# Interface changes in a minibinder against ThiS

The target was the sulfur carrier protein ThiS from Vibrio caribbeanicus.

Target sequence: MTLEKHLSSRVSERVDNNTVNILLNGESRQVHQNSSLYTLVKQEKLIDRGVVIAINNQIIPHHQWEQKLMVEGDNISIFQAIAGG

Starting binder: SNLPSYFVVVYPFPNPGSGGALKIVRILLDAADYDDLDYDVLREFAEFFVRRLSKEERRIVIREIREKLKKVKNPKGRKYLEKVLKKVEKLQ

All structures and binding outcomes described here were computed rather than measured.

## The binder's loops and first helix

The first change, D36→R, replaced a binder loop aspartate that hydrogen-bonded to target H63. Predicted binding was judged worse than that of the starting design, which remained the incumbent. The variant could not be placed reliably; a long, positive side chain probably could not reproduce the aspartate's interaction.

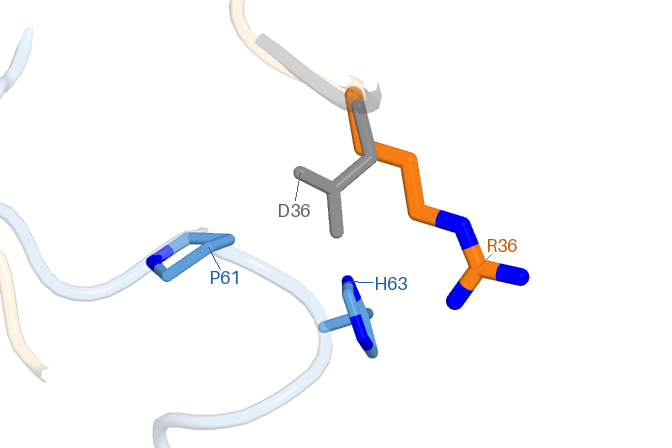
D36→R overlaid on the earlier pose near target P61 and H63, with the old side chain gray, the new orange and target residues blue. Dashes in these pictures mark polar contacts in a single prediction; the description keeps to bonds found in a majority of the models.

In the binder's N-terminal loop, S5→N/V9→R altered residues with backbone hydrogen bonds to target G84 and Q80, respectively; V9 also touched I82. The prediction was improved binding, and both changes were kept. R9 retained its backbone bond, while N5 only grazed G84, so the contacts did not explain the gain.

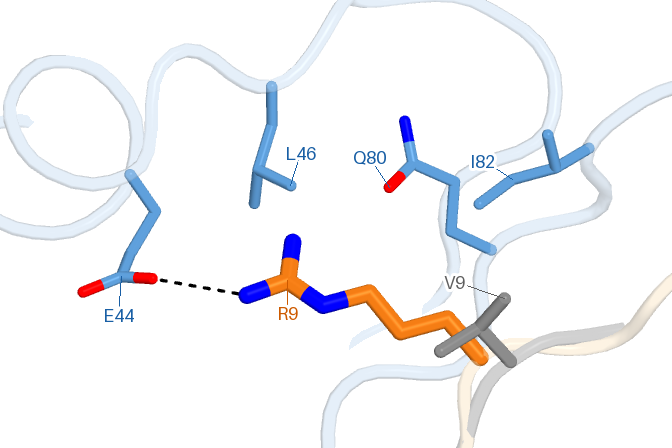
V9→R beside target E44, L46, Q80 and I82.

V10→Q/Y11→I/L28→F replaced loop residues resting on target F79 and N25, respectively, and a first-helix leucine that brushed I59. Binding was expected to be far stronger, and this variant became the incumbent. Q10 had no stable contact and I11 stayed on N25, while F28 met target V52, I59 and F79, and binder F49 also reached F79. The larger ring plausibly filled this hydrophobic patch better, although the changes were not separated here.

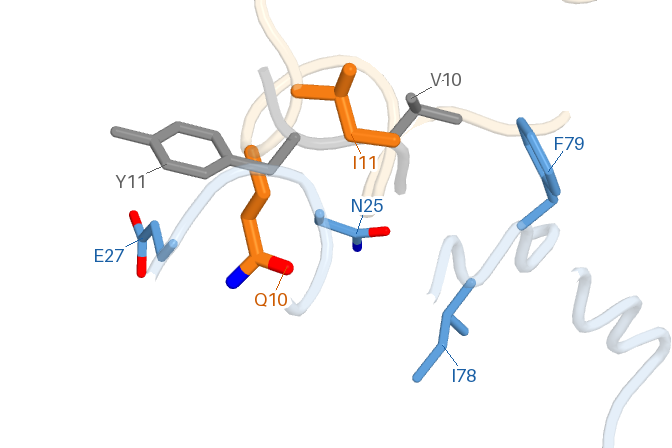
Y11→I and V10→Q near target N25, E27, I78 and F79.

## The target's V52/F79 face and its surroundings

P4→V/F45→E changed a loop proline without a stable contact and a second-helix residue lying against target V52, F79, Q80 and A81. Predicted affinity was far lower than the incumbent's. No reliable pose emerged, probably because a charge is costly to bury on a nonpolar surface, though P4→V may have contributed.

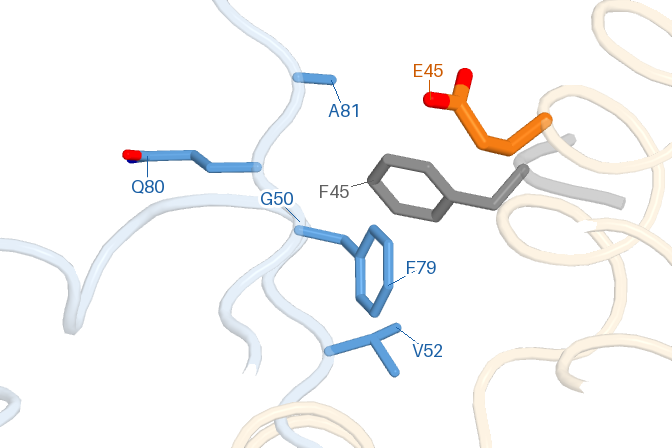
F45→E overlaid on the earlier pose near target V52, F79, Q80 and A81.

P4→S/F28→L changed the same proline and restored leucine where the ring had touched target V52, I59 and F79. The pair sharply lowered computed binding and left the pose uncertain. Loss of the ring's broad surface was the likelier cause.

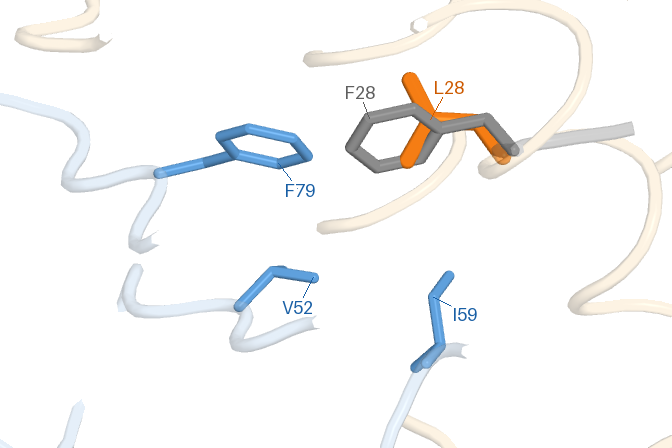
F28→L beside target V52, I59 and F79.

F45→M alone replaced the ring lying on target V52, F79, Q80 and A81. Modelled binding got worse. Methionine reached the same residues, suggesting that a flat, rigid ring suited this surface better than a flexible hydrophobic chain.

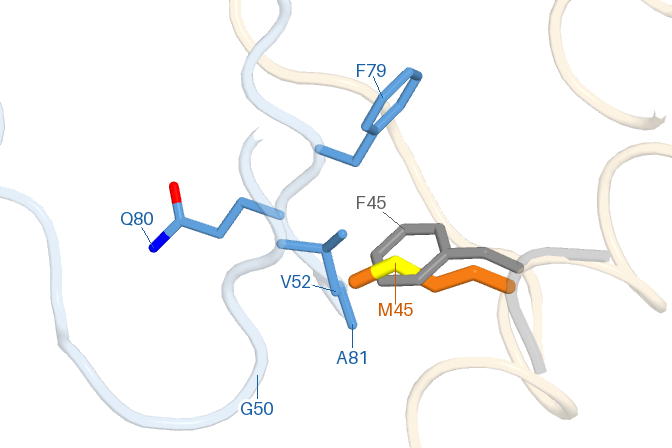
F45→M beside target V52, F79, Q80 and A81.

G20→E altered a first-helix position with no lasting target contact. Predicted binding was judged equivalent, and the incumbent stayed. E20 likewise found no partner, and binder I11 left target N25 at no apparent cost.

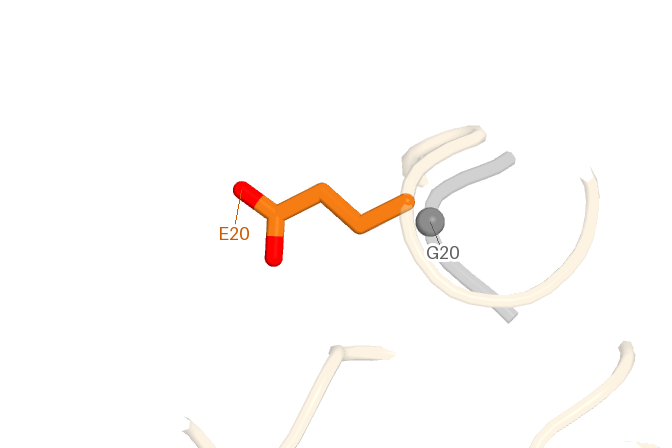
G20→E, with no target residue close enough to draw.

I27→M/F28→I changed first-helix neighbours, the former touching target N57 and I59, the latter V52, I59 and F79. The prediction was much poorer binding, with no dependable pose. Both replacements were hydrophobic, so shape probably mattered as well.

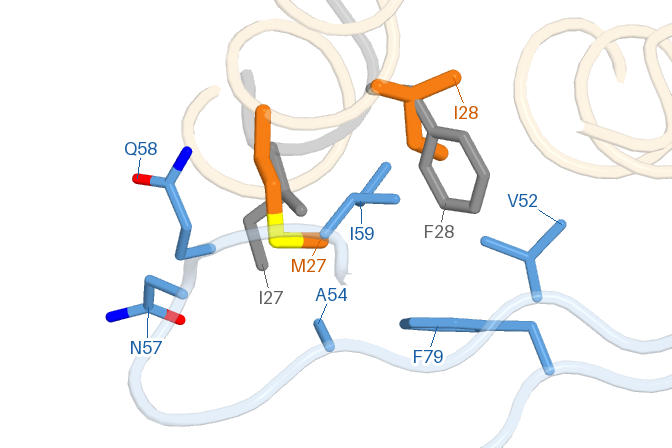
I27→M/F28→I near target V52, N57, I59 and F79.

F7→H/F49→L replaced a loop ring on target I78 and Q80 and a second-helix ring on F79. Binding was expected to be weaker than the incumbent's. H7 shifted to target I82, L49 lost F79, and binder I11 left N25. New hydrogen bonds from binder R9 and Q10 to target Q80 and S77 apparently did not compensate for the lost packing.

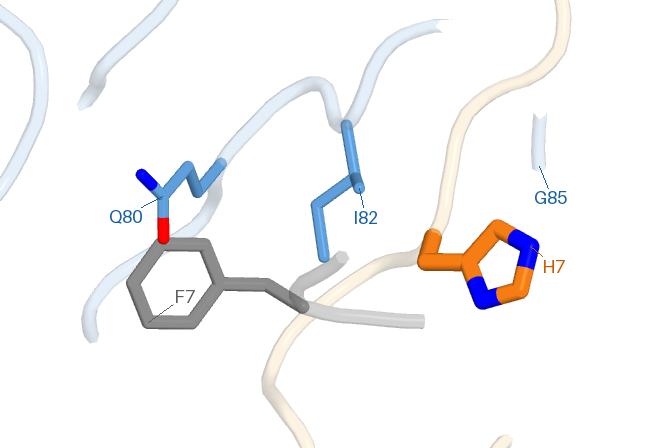
F7→H near target Q80, I82 and G85, with the old binder overlaid on the new pose.

N5→Q/I24→Q changed a loop residue grazing target I82 and a first-helix residue against F79. Computed affinity was far lower. Q5 skimmed target A81, I82 and A83, and Q24 still met F79. A polar amide against that ring may have been the liability, but neither change was tested alone.

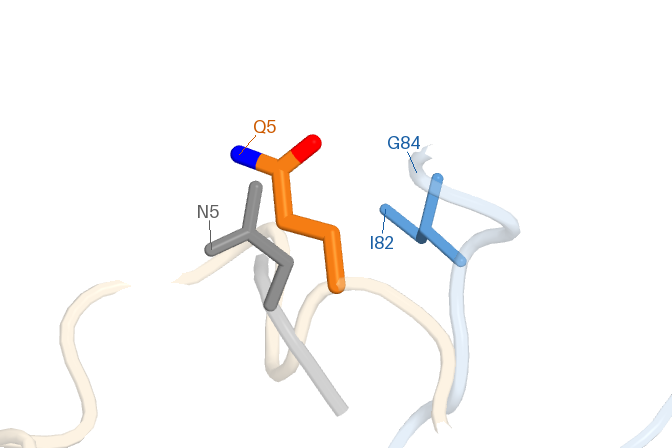
N5→Q near target I82 and G84.

## The N-terminal loop and the helical contacts

L3→Y/I11→T replaced binder loop residues touching target A81 and N25, respectively. The pair kept predicted binding steady and was not adopted. Y3 had no stable contact and T11 remained on N25, suggesting that neither original side chain was essential.

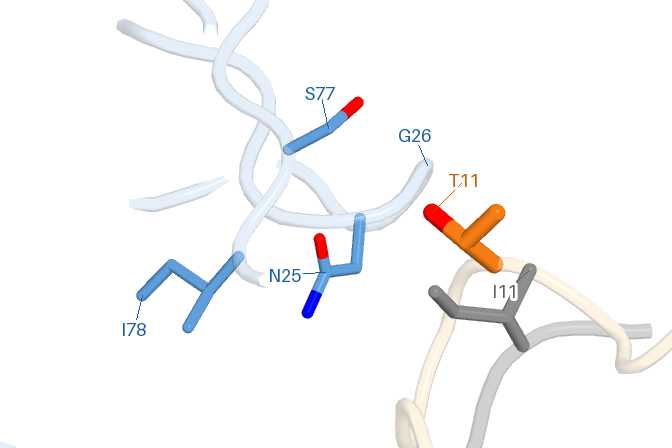
I11→T near target N25, G26, S77 and I78.

F28→I alone removed the ring spanning target V52, I59 and F79. Modelled binding got far worse, and the binder could not be placed with confidence. This isolated the importance of position 28, where a smaller, β-branched residue presumably could not cover the patch.

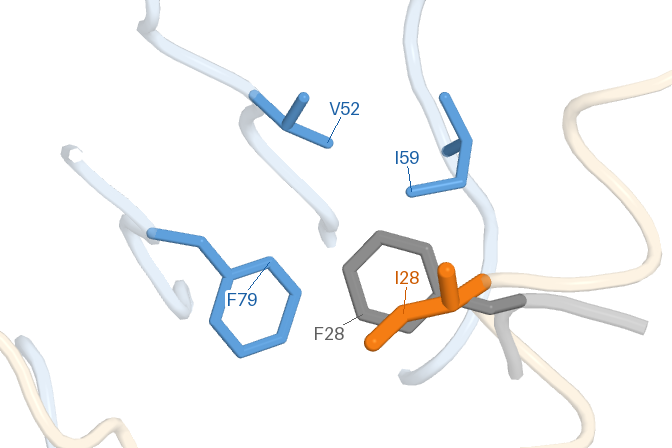
F28→I beside target V52, I59 and F79.

Y6→I replaced a loop tyrosine resting on target I82. Predicted binding was judged equivalent, so the incumbent was retained. I6 only brushed target A81 and I82, implying that the tyrosine's packing had added little.

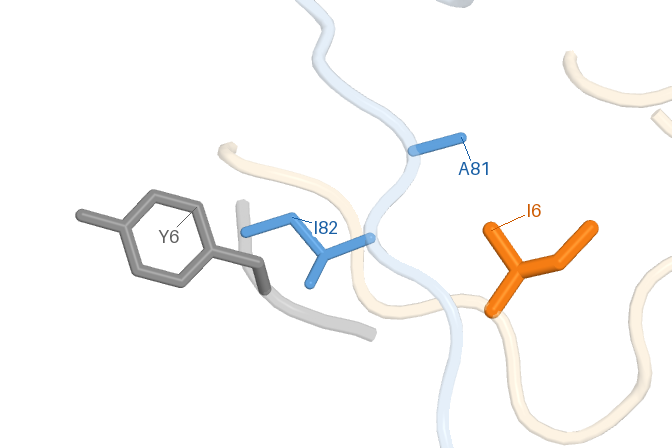
Y6→I near target A81 and I82, with the old binder overlaid on the new pose.

N2→I/V41→A changed a loop residue without a regular partner and a second-helix valine against target G50. The prediction was much poorer binding. I2 grazed target I82 and A41 lost G50; binder L42 moved from I59 to V52, which F28 no longer touched. Shortening the valine may have unsettled the neighbouring packing, though its effect was not isolated.

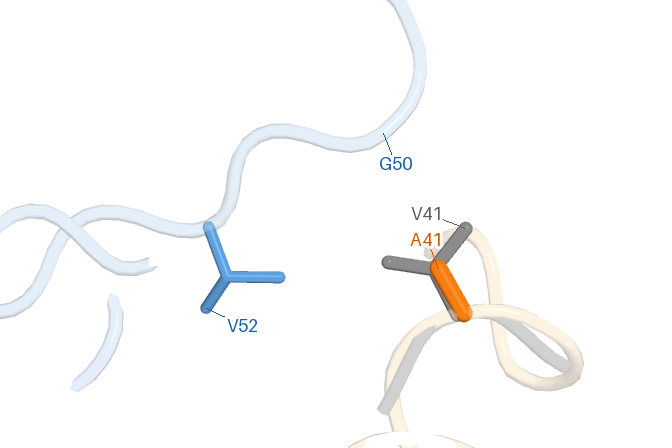
V41→A beside target G50 and V52.

F7→Y added a hydroxyl to the loop ring on target I78 and Q80. Binding was expected to be on par with the incumbent's, and the change was not kept. Y7 moved to target I82 and binder Q10 reached N25, suggesting a loop able to trade contacts.

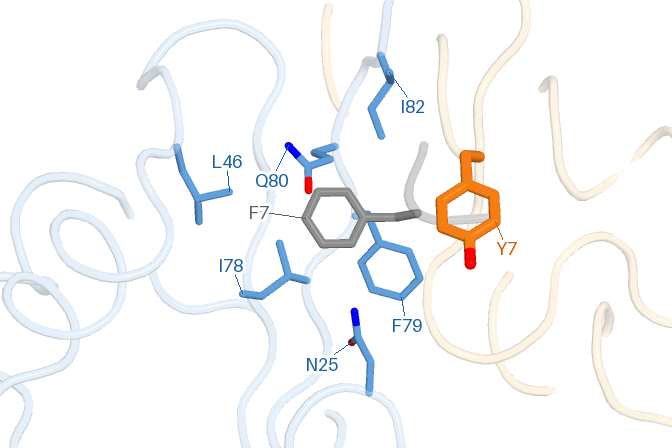
F7→Y near target N25, I78, Q80 and I82.

Y6→L/F7→Y/F45→M altered the loop contacts with target I82, I78 and Q80, and the helical ring on V52, F79, Q80 and A81. Predicted affinity was lower. L6 and Y7 only skimmed Q80 and I82, M45 kept the ring's partners, and binder R9 hydrogen-bonded to the target's E44 backbone. F45→M was the likeliest cause, having been unfavorable alone.

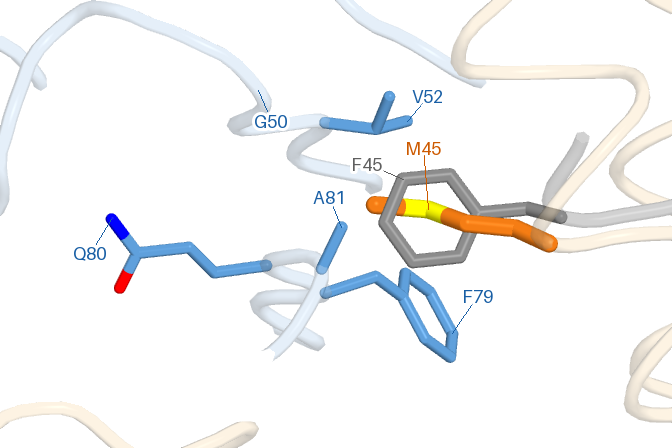
F45→M in the combined variant, near target V52, F79, Q80 and A81.

## The target's N57–H63 stretch

I27→N/F28→E/D36→K replaced binder residues touching target N57 and I59, the V52/I59/F79 patch, and P61, respectively. Together they greatly lowered computed binding, leaving no trustworthy pose. Polar groups probably suited the hydrophobic patch poorly, and charge reversal at position 36 may have added to the cost.

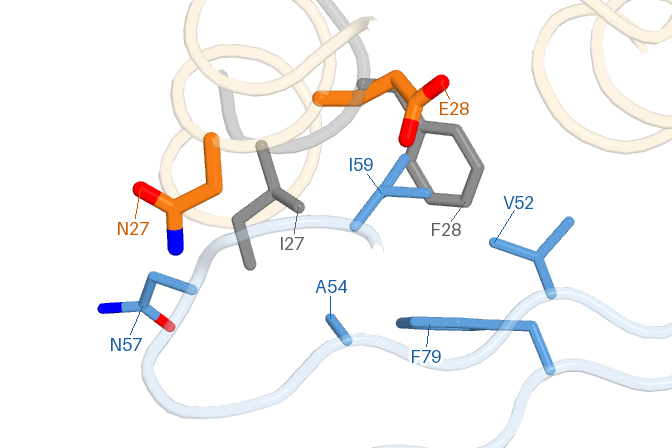
F28→E and I27→N overlaid on the earlier pose near target V52, N57, I59 and F79.

Y34→Q changed a residue between the binder's first two helices that lightly touched target P61. Modelled binding got better, and the variant became the incumbent. Q34 hydrogen-bonded to the backbone of target I59, so the flexible amide likely turned a marginal contact into a specific one.

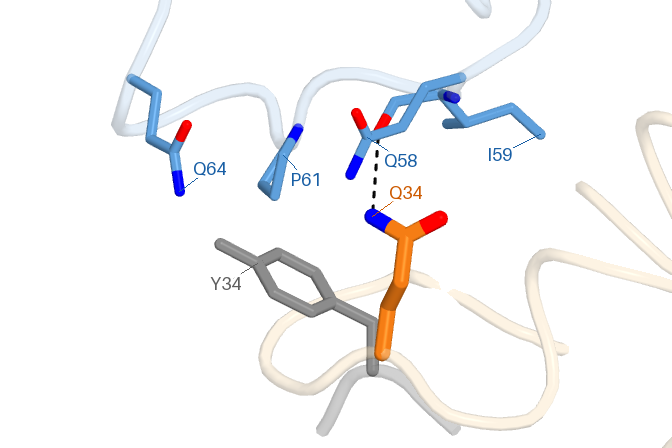
Y34→Q near target Q58, I59, P61 and Q64.

## The whole interface

The best design carried S5→N/V9→R/V10→Q/Y11→I/L28→F/Y34→Q. It was predicted to bind far better than the start, with a confidently modelled interface.

Final binder: SNLPNYFVRQIPFPNPGSGGALKIVRIFLDAADQDDLDYDVLREFAEFFVRRLSKEERRIVIREIREKLKKVKNPKGRKYLEKVLKKVEKLQ

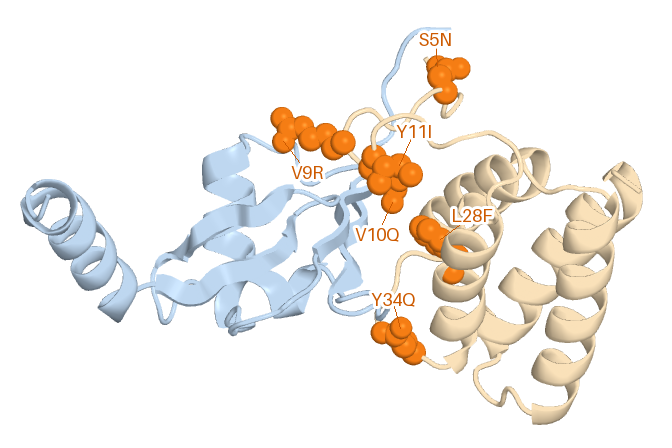
The final complex, with the target pale blue, the binder pale orange and side chains differing from the start as orange spheres.

The predictions favored hydrophobic coverage of target V52, I59 and F79, above all by phenylalanines at binder positions 28 and 45. Binder I24, I27, A31, L37, V41, L42 and F49 completed the nonpolar surface, though none was tested alone. At its edge, the favored partners were polar: binder Q34 for the I59 backbone and D36 for H63. In the final model, binder R9 also formed a salt bridge with target E44.

Binder positions 3, 6, 11 and 20 tolerated some substitution, as did position 7 with tyrosine. The predictions argued against replacing either central ring, even with an aliphatic residue, and against arginine at position 36. Less directly, they disfavored shrinking V41 or F49 and placing polar side chains on the helices' hydrophobic face.